Reading mutations in a minibinder against SoxA

The target is the bacterial L-cysteine S-thiosulfotransferase subunit SoxA.

Target sequence: MIQAFGSLAISFFLFTHSALADSRQSGYQLLSPTNQAMQNDMNLNPALFAVMDGEALWQEKSQANGKSCASCHGDVKQSMRGVFATYPKIMHQKLQNMEGQINACRTRHQHLPAFAYESKPMLALSTLIALQSRGLPIQAAPLGDVKKEYESGKNLYFQRIGQLNLSCAQCHDDRAGLKLGGSVIPQAHPTGYPIYRIEWQGMGSLQRRLRNCLSGVRAQTYAYGSNELIQIELYLMHRANGMIIESPGIRP

Starting binder, a 64-residue minibinder: MMVFEVELKGKILKIQMEKKGDKWFTLVTENIKILKVAQLSDEEVKELFELLKKLGAKSIRRIE

Computed backbone of the complex, before any changes:
Amino acid sequence: MIQAFGSLAISFFLFTHSALADSRQSGYQLLSPTNQAMQNDMNLNPALFAVMDGEALWQEKSQANGKSCASCHGDVKQSMRGVFATYPKIMHQKLQNMEGQINACRTRHQHLPAFAYESKPMLALSTLIALQSRGLPIQAAPLGDVKKEYESGKNLYFQRIGQLNLSCAQCHDDRAGLKLGGSVIPQAHPTGYPIYRIEWQGMGSLQRRLRNCLSGVRAQTYAYGSNELIQIELYLMHRANGMIIESPGIRP
Amino acid sequence: MMVFEVELKGKILKIQMEKKGDKWFTLVTENIKILKVAQLSDEEVKELFELLKKLGAKSIRRIE
């Protein structure tokens, strides 16, 4: 009887100490159980349509020179594993997000025009590539490599803007978990992008979501692919460093 | 991708499907509401459309 109590107390003590590691929560925690199940099982995730389109695009040869994504990168599941989790980062002396790098490769190596941001083919390729980081931790670019760009993104995140004179931080840092209208304010960790958004009946990028928030405070929105949006993306990825990539996410 | 509109009991449903291997990835919505997501065999797709007709679907139109 005494030996059984001692063993149970030790196991209980060790178990309780390990449960308090990370208080950060993505928008996944705010989803209904039904939407969580769809996000978790790719065979039931509506973003699978974009993944299938991305797989076709990965193989599609350029009419200009016969090269595809696969010509240089081979099997996407091997070559792109964990790659999305490292972006944004400096590429050829320029801060690039995944969409910018897709277009850089398209123009430089396939000799084709860039895709528009938010176009079906851009969303398809970015979703396919993001899927290859699913279940892996975010590995934000080392601050020594991106310090100036990170500081610019941080300043933008805390700057009060628009006619409402609001910063990103005033909602996402100061009021996370509270309601705005009928919706709970998330902590703004971008672990699920690109997302299938139920309200949009389709895929969307992080930049689309950022532009919606800027429009919501009645600010002039930064253009897709602008330095400002990529710097905010860099800052947000650093805040989420070490959190697990959930892409492609489901959001209401 | 194939997209169908179905009028059933005064409601408009959208059925989106695309084949991957031997299964049809299928999304059924009513407006923005997701009613069903499933992987369906060829026979299960046939059974789905037969069931909709038996339930009184007034029209089943392919729109893509």

Every structure and outcome here is a computed prediction, and none has been confirmed by experiment.

Problem. Does the L27T variant show enhanced predicted affinity over the starting design?

Solution. No, greatly diminished. Leu27, on the binder's third strand, rests against Pro46 and Phe49 in a target helix. With threonine, the binder cannot be reliably placed on the target. A shorter, more polar side chain probably covers this greasy patch poorly. The starting design remains the running best.

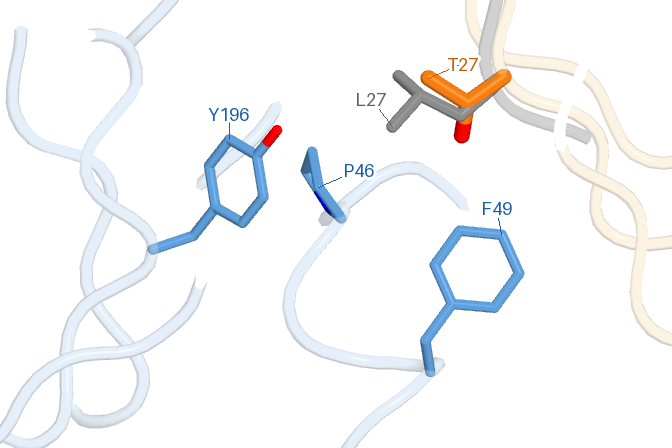
L27T laid onto the earlier design's pose near target Pro46, Phe49 and Tyr196, with the old side chain gray, the new one orange and target residues blue. Each close-up shows one of several predicted models, with close polar atoms joined by dashes; the discussion ignores those that don't recur across predictions.

Problem. Is the modelled interaction with the target likely to be reinforced by N31K?

Solution. Yes, likely reinforced. The binder's loop residue 31 only grazes the target's Gln201, whether it is asparagine or lysine, so the contacts do not explain the gain. N31K is carried forward into the running best.

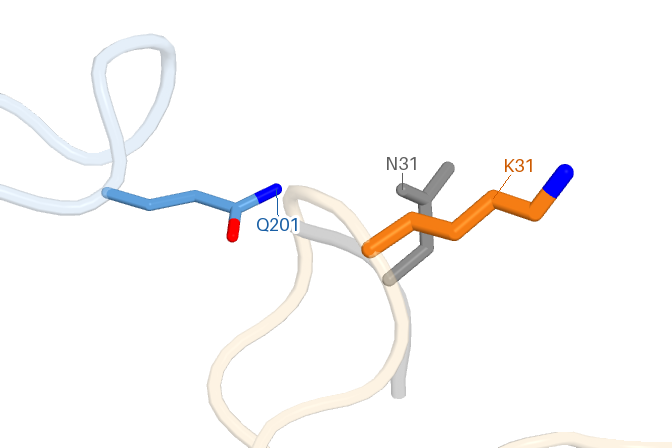
N31K beside the target's Gln201.

Problem. Is predicted complex formation favoured or disfavoured by M17R/E18R?

Solution. Strongly disfavoured. On the binder's second strand, Met17 brushes the target's Phe49, while Glu18 lies against Phe49 and Met52, close to the like-charged Asp53. Arginine at 18 might seem a good answer to that acid, yet the variant finds no dependable position on the target. We cannot tell which arginine is responsible, and neither is kept.

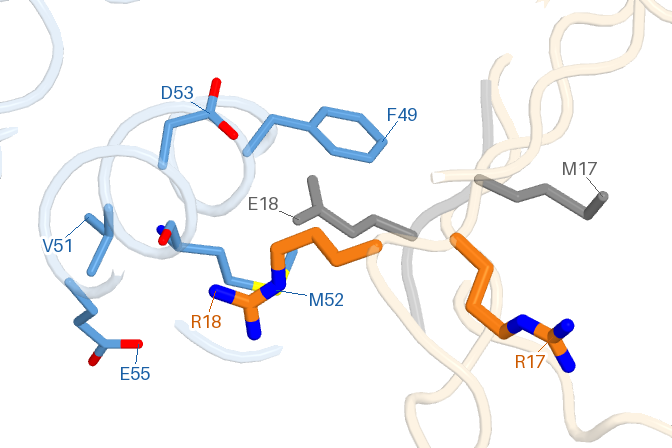
M17R/E18R laid onto the earlier design's pose, near target Phe49, Met52 and Asp53.

Problem. Could you tell me whether E18K/T26P tends to improve or spoil predicted binding?

Solution. It tends to spoil it badly, and no convincing complex emerges. Lysine replaces the binder's acid near the target's Asp53, while proline replaces the binder's Thr26, which has no consistent target contact. Proline lacks a backbone hydrogen-bond donor and may disrupt the third strand, where Phe25 and Leu27 both face the target. That is an inference, and lysine has had no separate test. The pair is dropped.

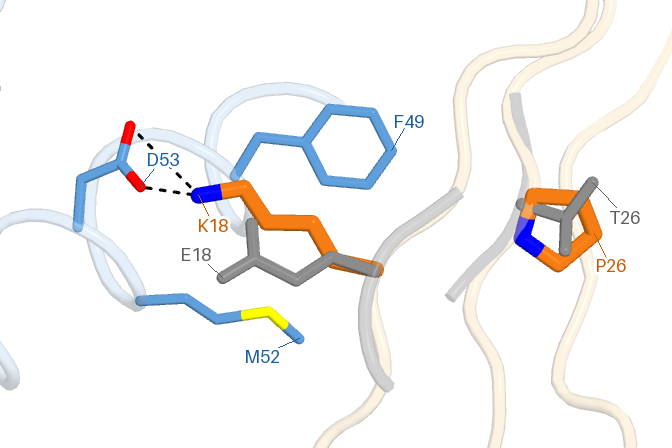
E18K/T26P, with target Phe49, Met52 and Asp53.

Problem. A basic question: what does E18L/I34R do to predicted affinity?

Solution. It reduces it sharply, leaving the binder's placement uncertain. Leucine removes the charge beside the target's Asp53. Meanwhile the binder's Ile34, a loop residue nestled against the target's Met38 and Ile198, becomes a long, charged arginine. Such nonpolar neighbours plausibly suit arginine poorly, though either mutation could contribute. The running best stands.

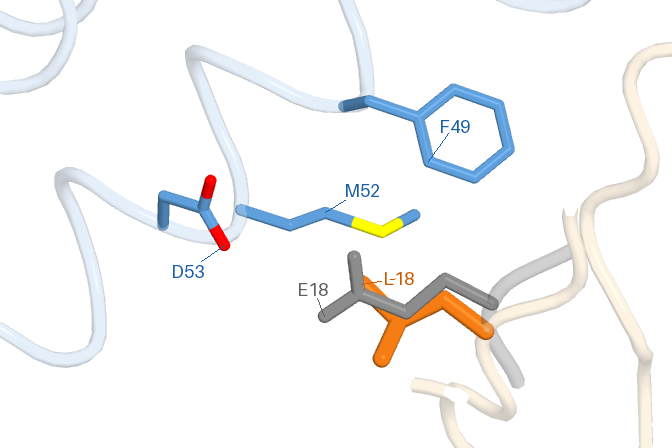
E18L near target Phe49, Met52 and Asp53.

Problem. Is the predicted effect of M17V/F25M on affinity positive, negative, or null?

Solution. Strongly negative. The binder's residue 17 skims the target's Phe49 both before and after. The larger change is on the third strand, where Phe25 spreads across the target's Leu44, Asn45, Pro46, Leu48, Phe49 and Met52. Methionine retains only Leu48, Phe49 and Met52, although the binder's Ile32 gains contact with target Ile198. Losing the broad, flat ring is the likelier cause, but the valine cannot be excluded. Both are discarded.

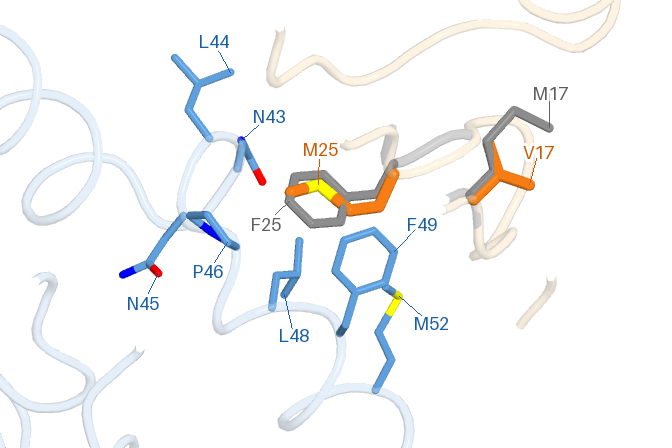
M17V/F25M, with target residues including Leu44, Pro46, Leu48, Phe49 and Met52.

Problem. Does the E18L/I32G variant show enhanced predicted affinity over the running best?

Solution. No, much diminished, with no trustworthy arrangement of the complex. Glycine removes the binder's Ile32 side chain from against the target's Glu199 and may loosen the loop. Leucine again replaces the binder's Glu18 beside target Phe49 and Met52. Both leucine variants fare poorly, but each carries another drastic mutation, so leucine's own effect is unresolved. Nothing is carried forward.

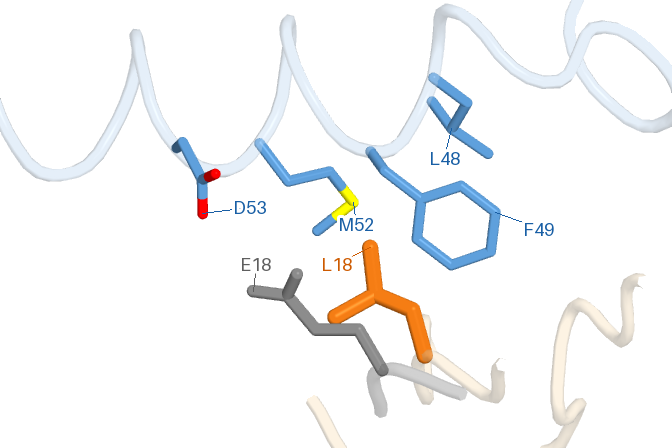
E18L beside target Leu48, Phe49, Met52 and Asp53.

Problem. Is the modelled interaction likely to be reinforced by M1V/E18Y?

Solution. No, likely undermined, and severely. Valine at the binder's N-terminus still meets the target's Phe49, and Tyr18 keeps Phe49 and Met52 without the repulsion from Asp53. The binder's Phe25 gains target Asn43, while its Lys20 loses a salt bridge to target Glu55. These modest shifts do not readily explain so large a fall. The running best is unchanged.

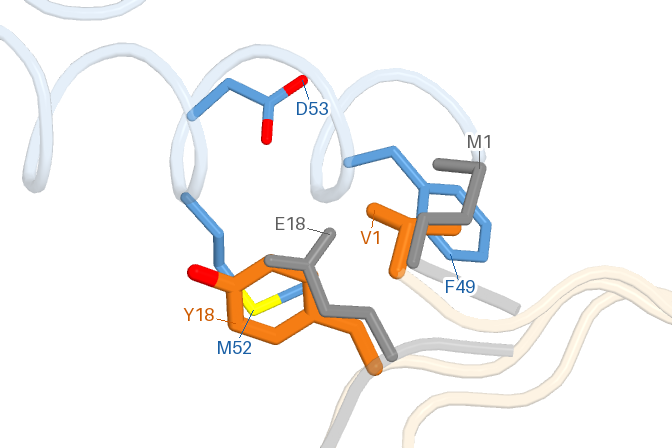
M1V/E18Y, with target Phe49, Met52 and Asp53.

Problem. Is predicted complex formation favoured or disfavoured by E18K/K20R?

Solution. Favoured. The binder's Lys18 still lies along the target's Phe49 and Met52, but now forms a salt bridge with Asp53. Arg20, on the same strand, preserves the old lysine's contact with target Met52 and its bridge to Glu55. The binder's Ile32 also picks up target Ile198. Turning repulsion into attraction is a plausible explanation, though the gain belongs to the pair. It also suggests that proline was the trouble in E18K/T26P. Both mutations join the running best.

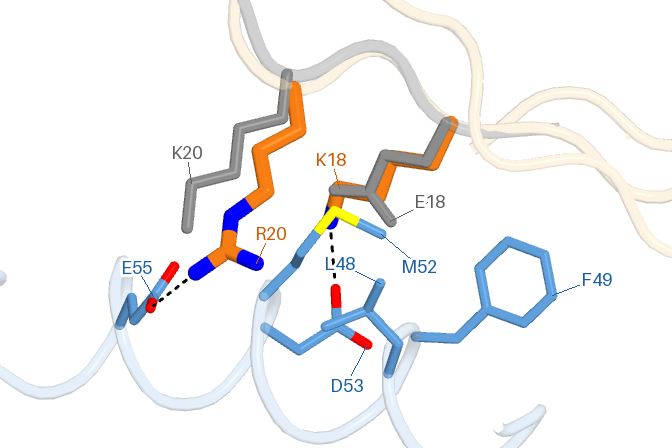
E18K/K20R, with target Phe49, Met52, Asp53 and Glu55.

Problem. Please tell me whether F25W tends to improve or spoil predicted binding.

Solution. It tends to spoil it considerably. The binder's Phe25 touches the target's Leu44, Pro46, Leu48, Phe49 and Met52, whereas tryptophan reaches only Leu48 and Met52. The larger ring apparently cannot settle into the same space, so shape seems to matter as well as hydrophobicity. Phenylalanine stays.

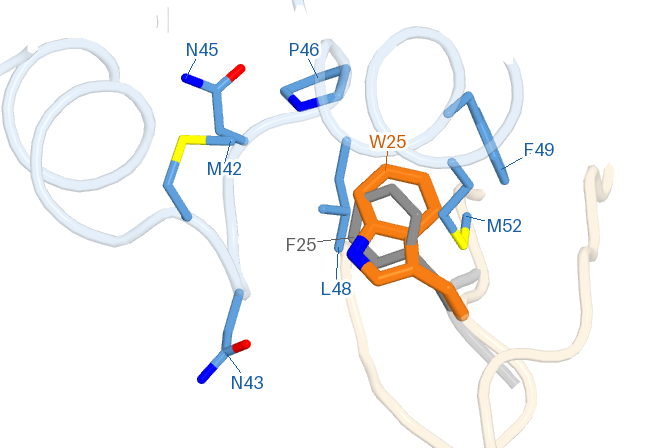
F25W, with target residues including Pro46, Leu48, Phe49 and Met52.

Problem. What does I32V/A38M do to predicted affinity?

Solution. It leaves it about the same. In the binder's loop, Val32 keeps isoleucine's contacts with the target's Ile198 and Gln201 and adds Glu199. On the binder's fourth strand, Ala38 grazes target Leu44, while methionine there finds no lasting partner. A conservative swap and a peripheral one seem to change little, and the running best stays as it is.

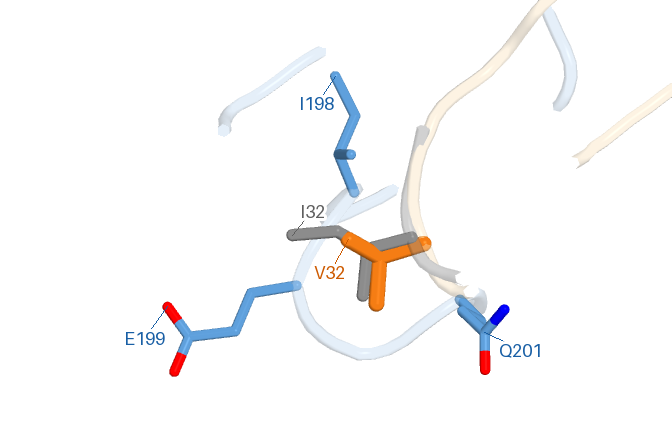
I32V beside target Ile198, Glu199 and Gln201.

Problem. Is the predicted effect of R20N on affinity positive, negative, or null?

Solution. Essentially null. The binder's Asn20 still touches the target's Met52 but gives up the salt bridge to Glu55, and the binder's Ile32 loses target Ile198. That bridge therefore looks dispensable, perhaps because water competes for it. This points toward Lys18 as the more useful half of E18K/K20R, without proving it. Arg20 is retained.

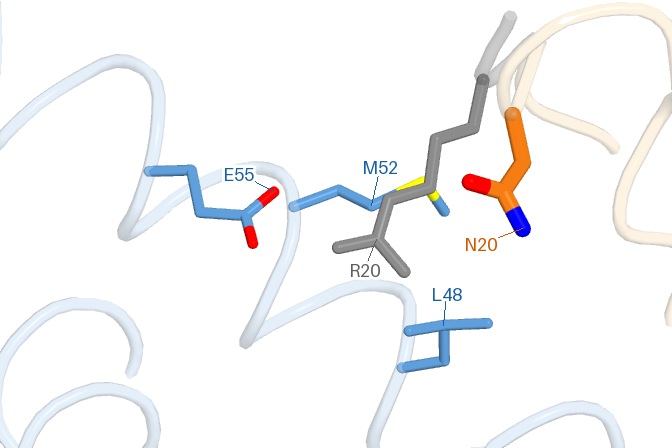
R20N near target Leu48, Met52 and Glu55.

Problem. Does the E30D/Q39F variant show enhanced predicted affinity over the running best?

Solution. Yes, enhanced. On the binder's fourth strand, Gln39 makes a hydrogen bond to the backbone of the target's Asn43. Phenylalanine trades this for close contact with Asn43 and Leu48. In the binder's loop, Asp30 lightly touches target Ile198 and Gln201, where glutamate had no regular partner.

Other contacts shift too. The binder's Lys14 meets target Gln201, its Thr29 hydrogen-bonds to that same residue, and its Leu27 reaches target Tyr196. In exchange, the binder's Phe25 loses target Leu44, and its Ile32 loses Ile198 and Gln201. Added nonpolar burial and a resettled loop may both help, but their shares cannot be separated. This pair is carried forward.

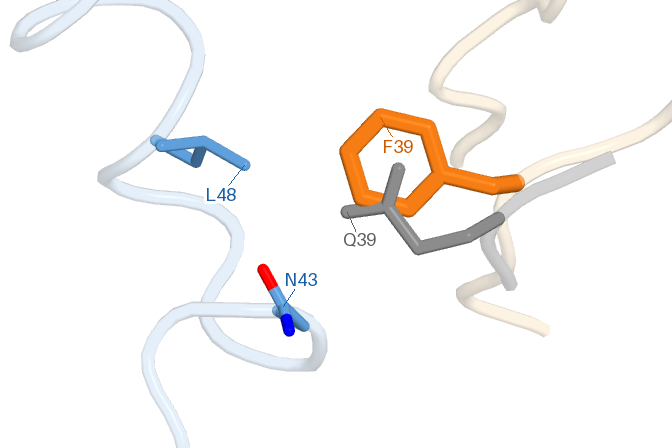
Q39F beside target Asn43 and Leu48.

Problem. Is the modelled interaction likely to be reinforced by R20F/F25Y?

Solution. No, likely undermined. The binder's Phe20 keeps the target's Met52 but loses the bridge to Glu55. Its Tyr25 retains target Leu48, Phe49 and Met52, touches Asn43, and hydrogen-bonds to the backbone of Asn43 and Asn45, but leaves Pro46. Since R20N shed the same bridge harmlessly, the hydroxyl may be pulling the ring from its preferred seat, although phenylalanine at 20 could carry its own cost. Neither is adopted.

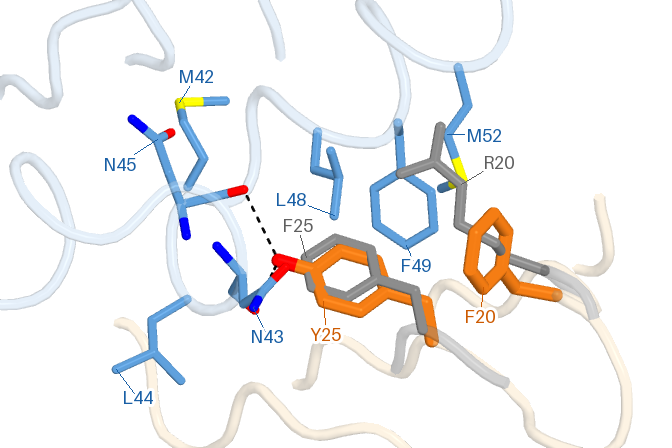
R20F/F25Y, with target residues including Asn43, Asn45, Leu48, Phe49 and Met52.

Problem. Is predicted complex formation favoured or disfavoured by F25E?

Solution. Heavily disfavoured. Of the ring's target partners, Pro46, Leu48, Phe49 and Met52, glutamate keeps only Phe49, and it brings a negative charge near Asp53. The binder's Met1, Gln16 and Lys18 all lose target Phe49. New hydrogen bonds from binder Gln16 and Thr29 to target Gln201, and a salt bridge from binder Arg20 to target Asp53, do not compensate. An acid in this nonpolar site appears to unsettle the surrounding interface, and it is not kept.

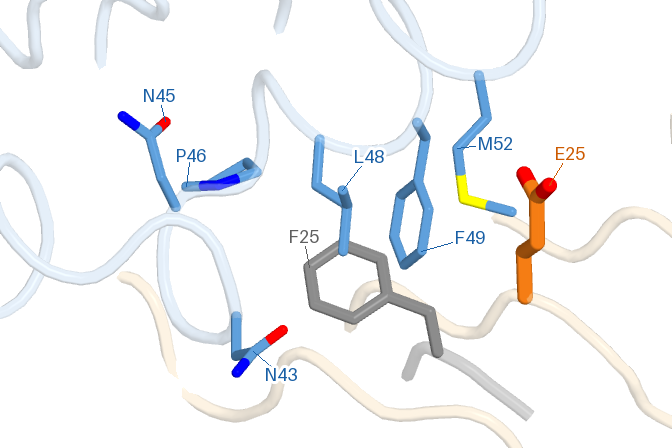
F25E, with target residues including Pro46, Leu48, Phe49 and Met52.

The best design overall combines E18K, K20R, E30D, N31K and Q39F. It is predicted to bind far better than the starting design, with a confidently modelled interface.

Final binder: MMVFEVELKGKILKIQMKKRGDKWFTLVTDKIKILKVAFLSDEEVKELFELLKKLGAKSIRRIE

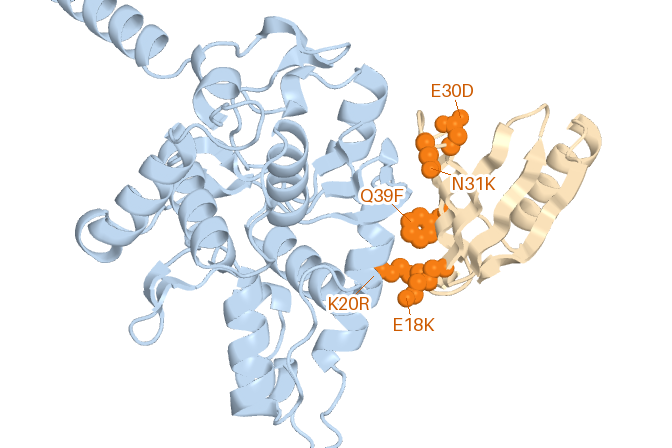
The whole final complex, with the target pale blue, the binder pale orange and side chains that differ from the start as orange spheres.

What, then, does SoxA want from a binder? The predictions favour close nonpolar coverage of the target's Pro46, Leu48, Phe49 and Met52, centred on the binder's Phe25 and Leu27. Every variant replacing either residue fares worse. Phe39, which arrives together with Asp30, extends that coverage toward target Asn43. The binder's Ile34 and Val37 cover target Met38 and its neighbours, and are probably best left hydrophobic.

Around this core, the predictions favour lysine at binder position 18 facing target Asp53, at least alongside Arg20, while position 20 tolerates asparagine. The binder's Lys14, Thr29 and Lys31 gather at target Gln201, and its Glu64 pairs with target Lys120, though only Lys31 among these is tested.

The predictions argue against a bulkier, slimmer or charged side chain at binder position 25, and against a small polar one at 27. More tentatively, because these mutations come in pairs, they discourage proline in the third strand, glycine at 32 and arginine at 17 or 34. In these models, extra hydrogen bonds and salt bridges do not make up for a poorly fitted hydrophobic core.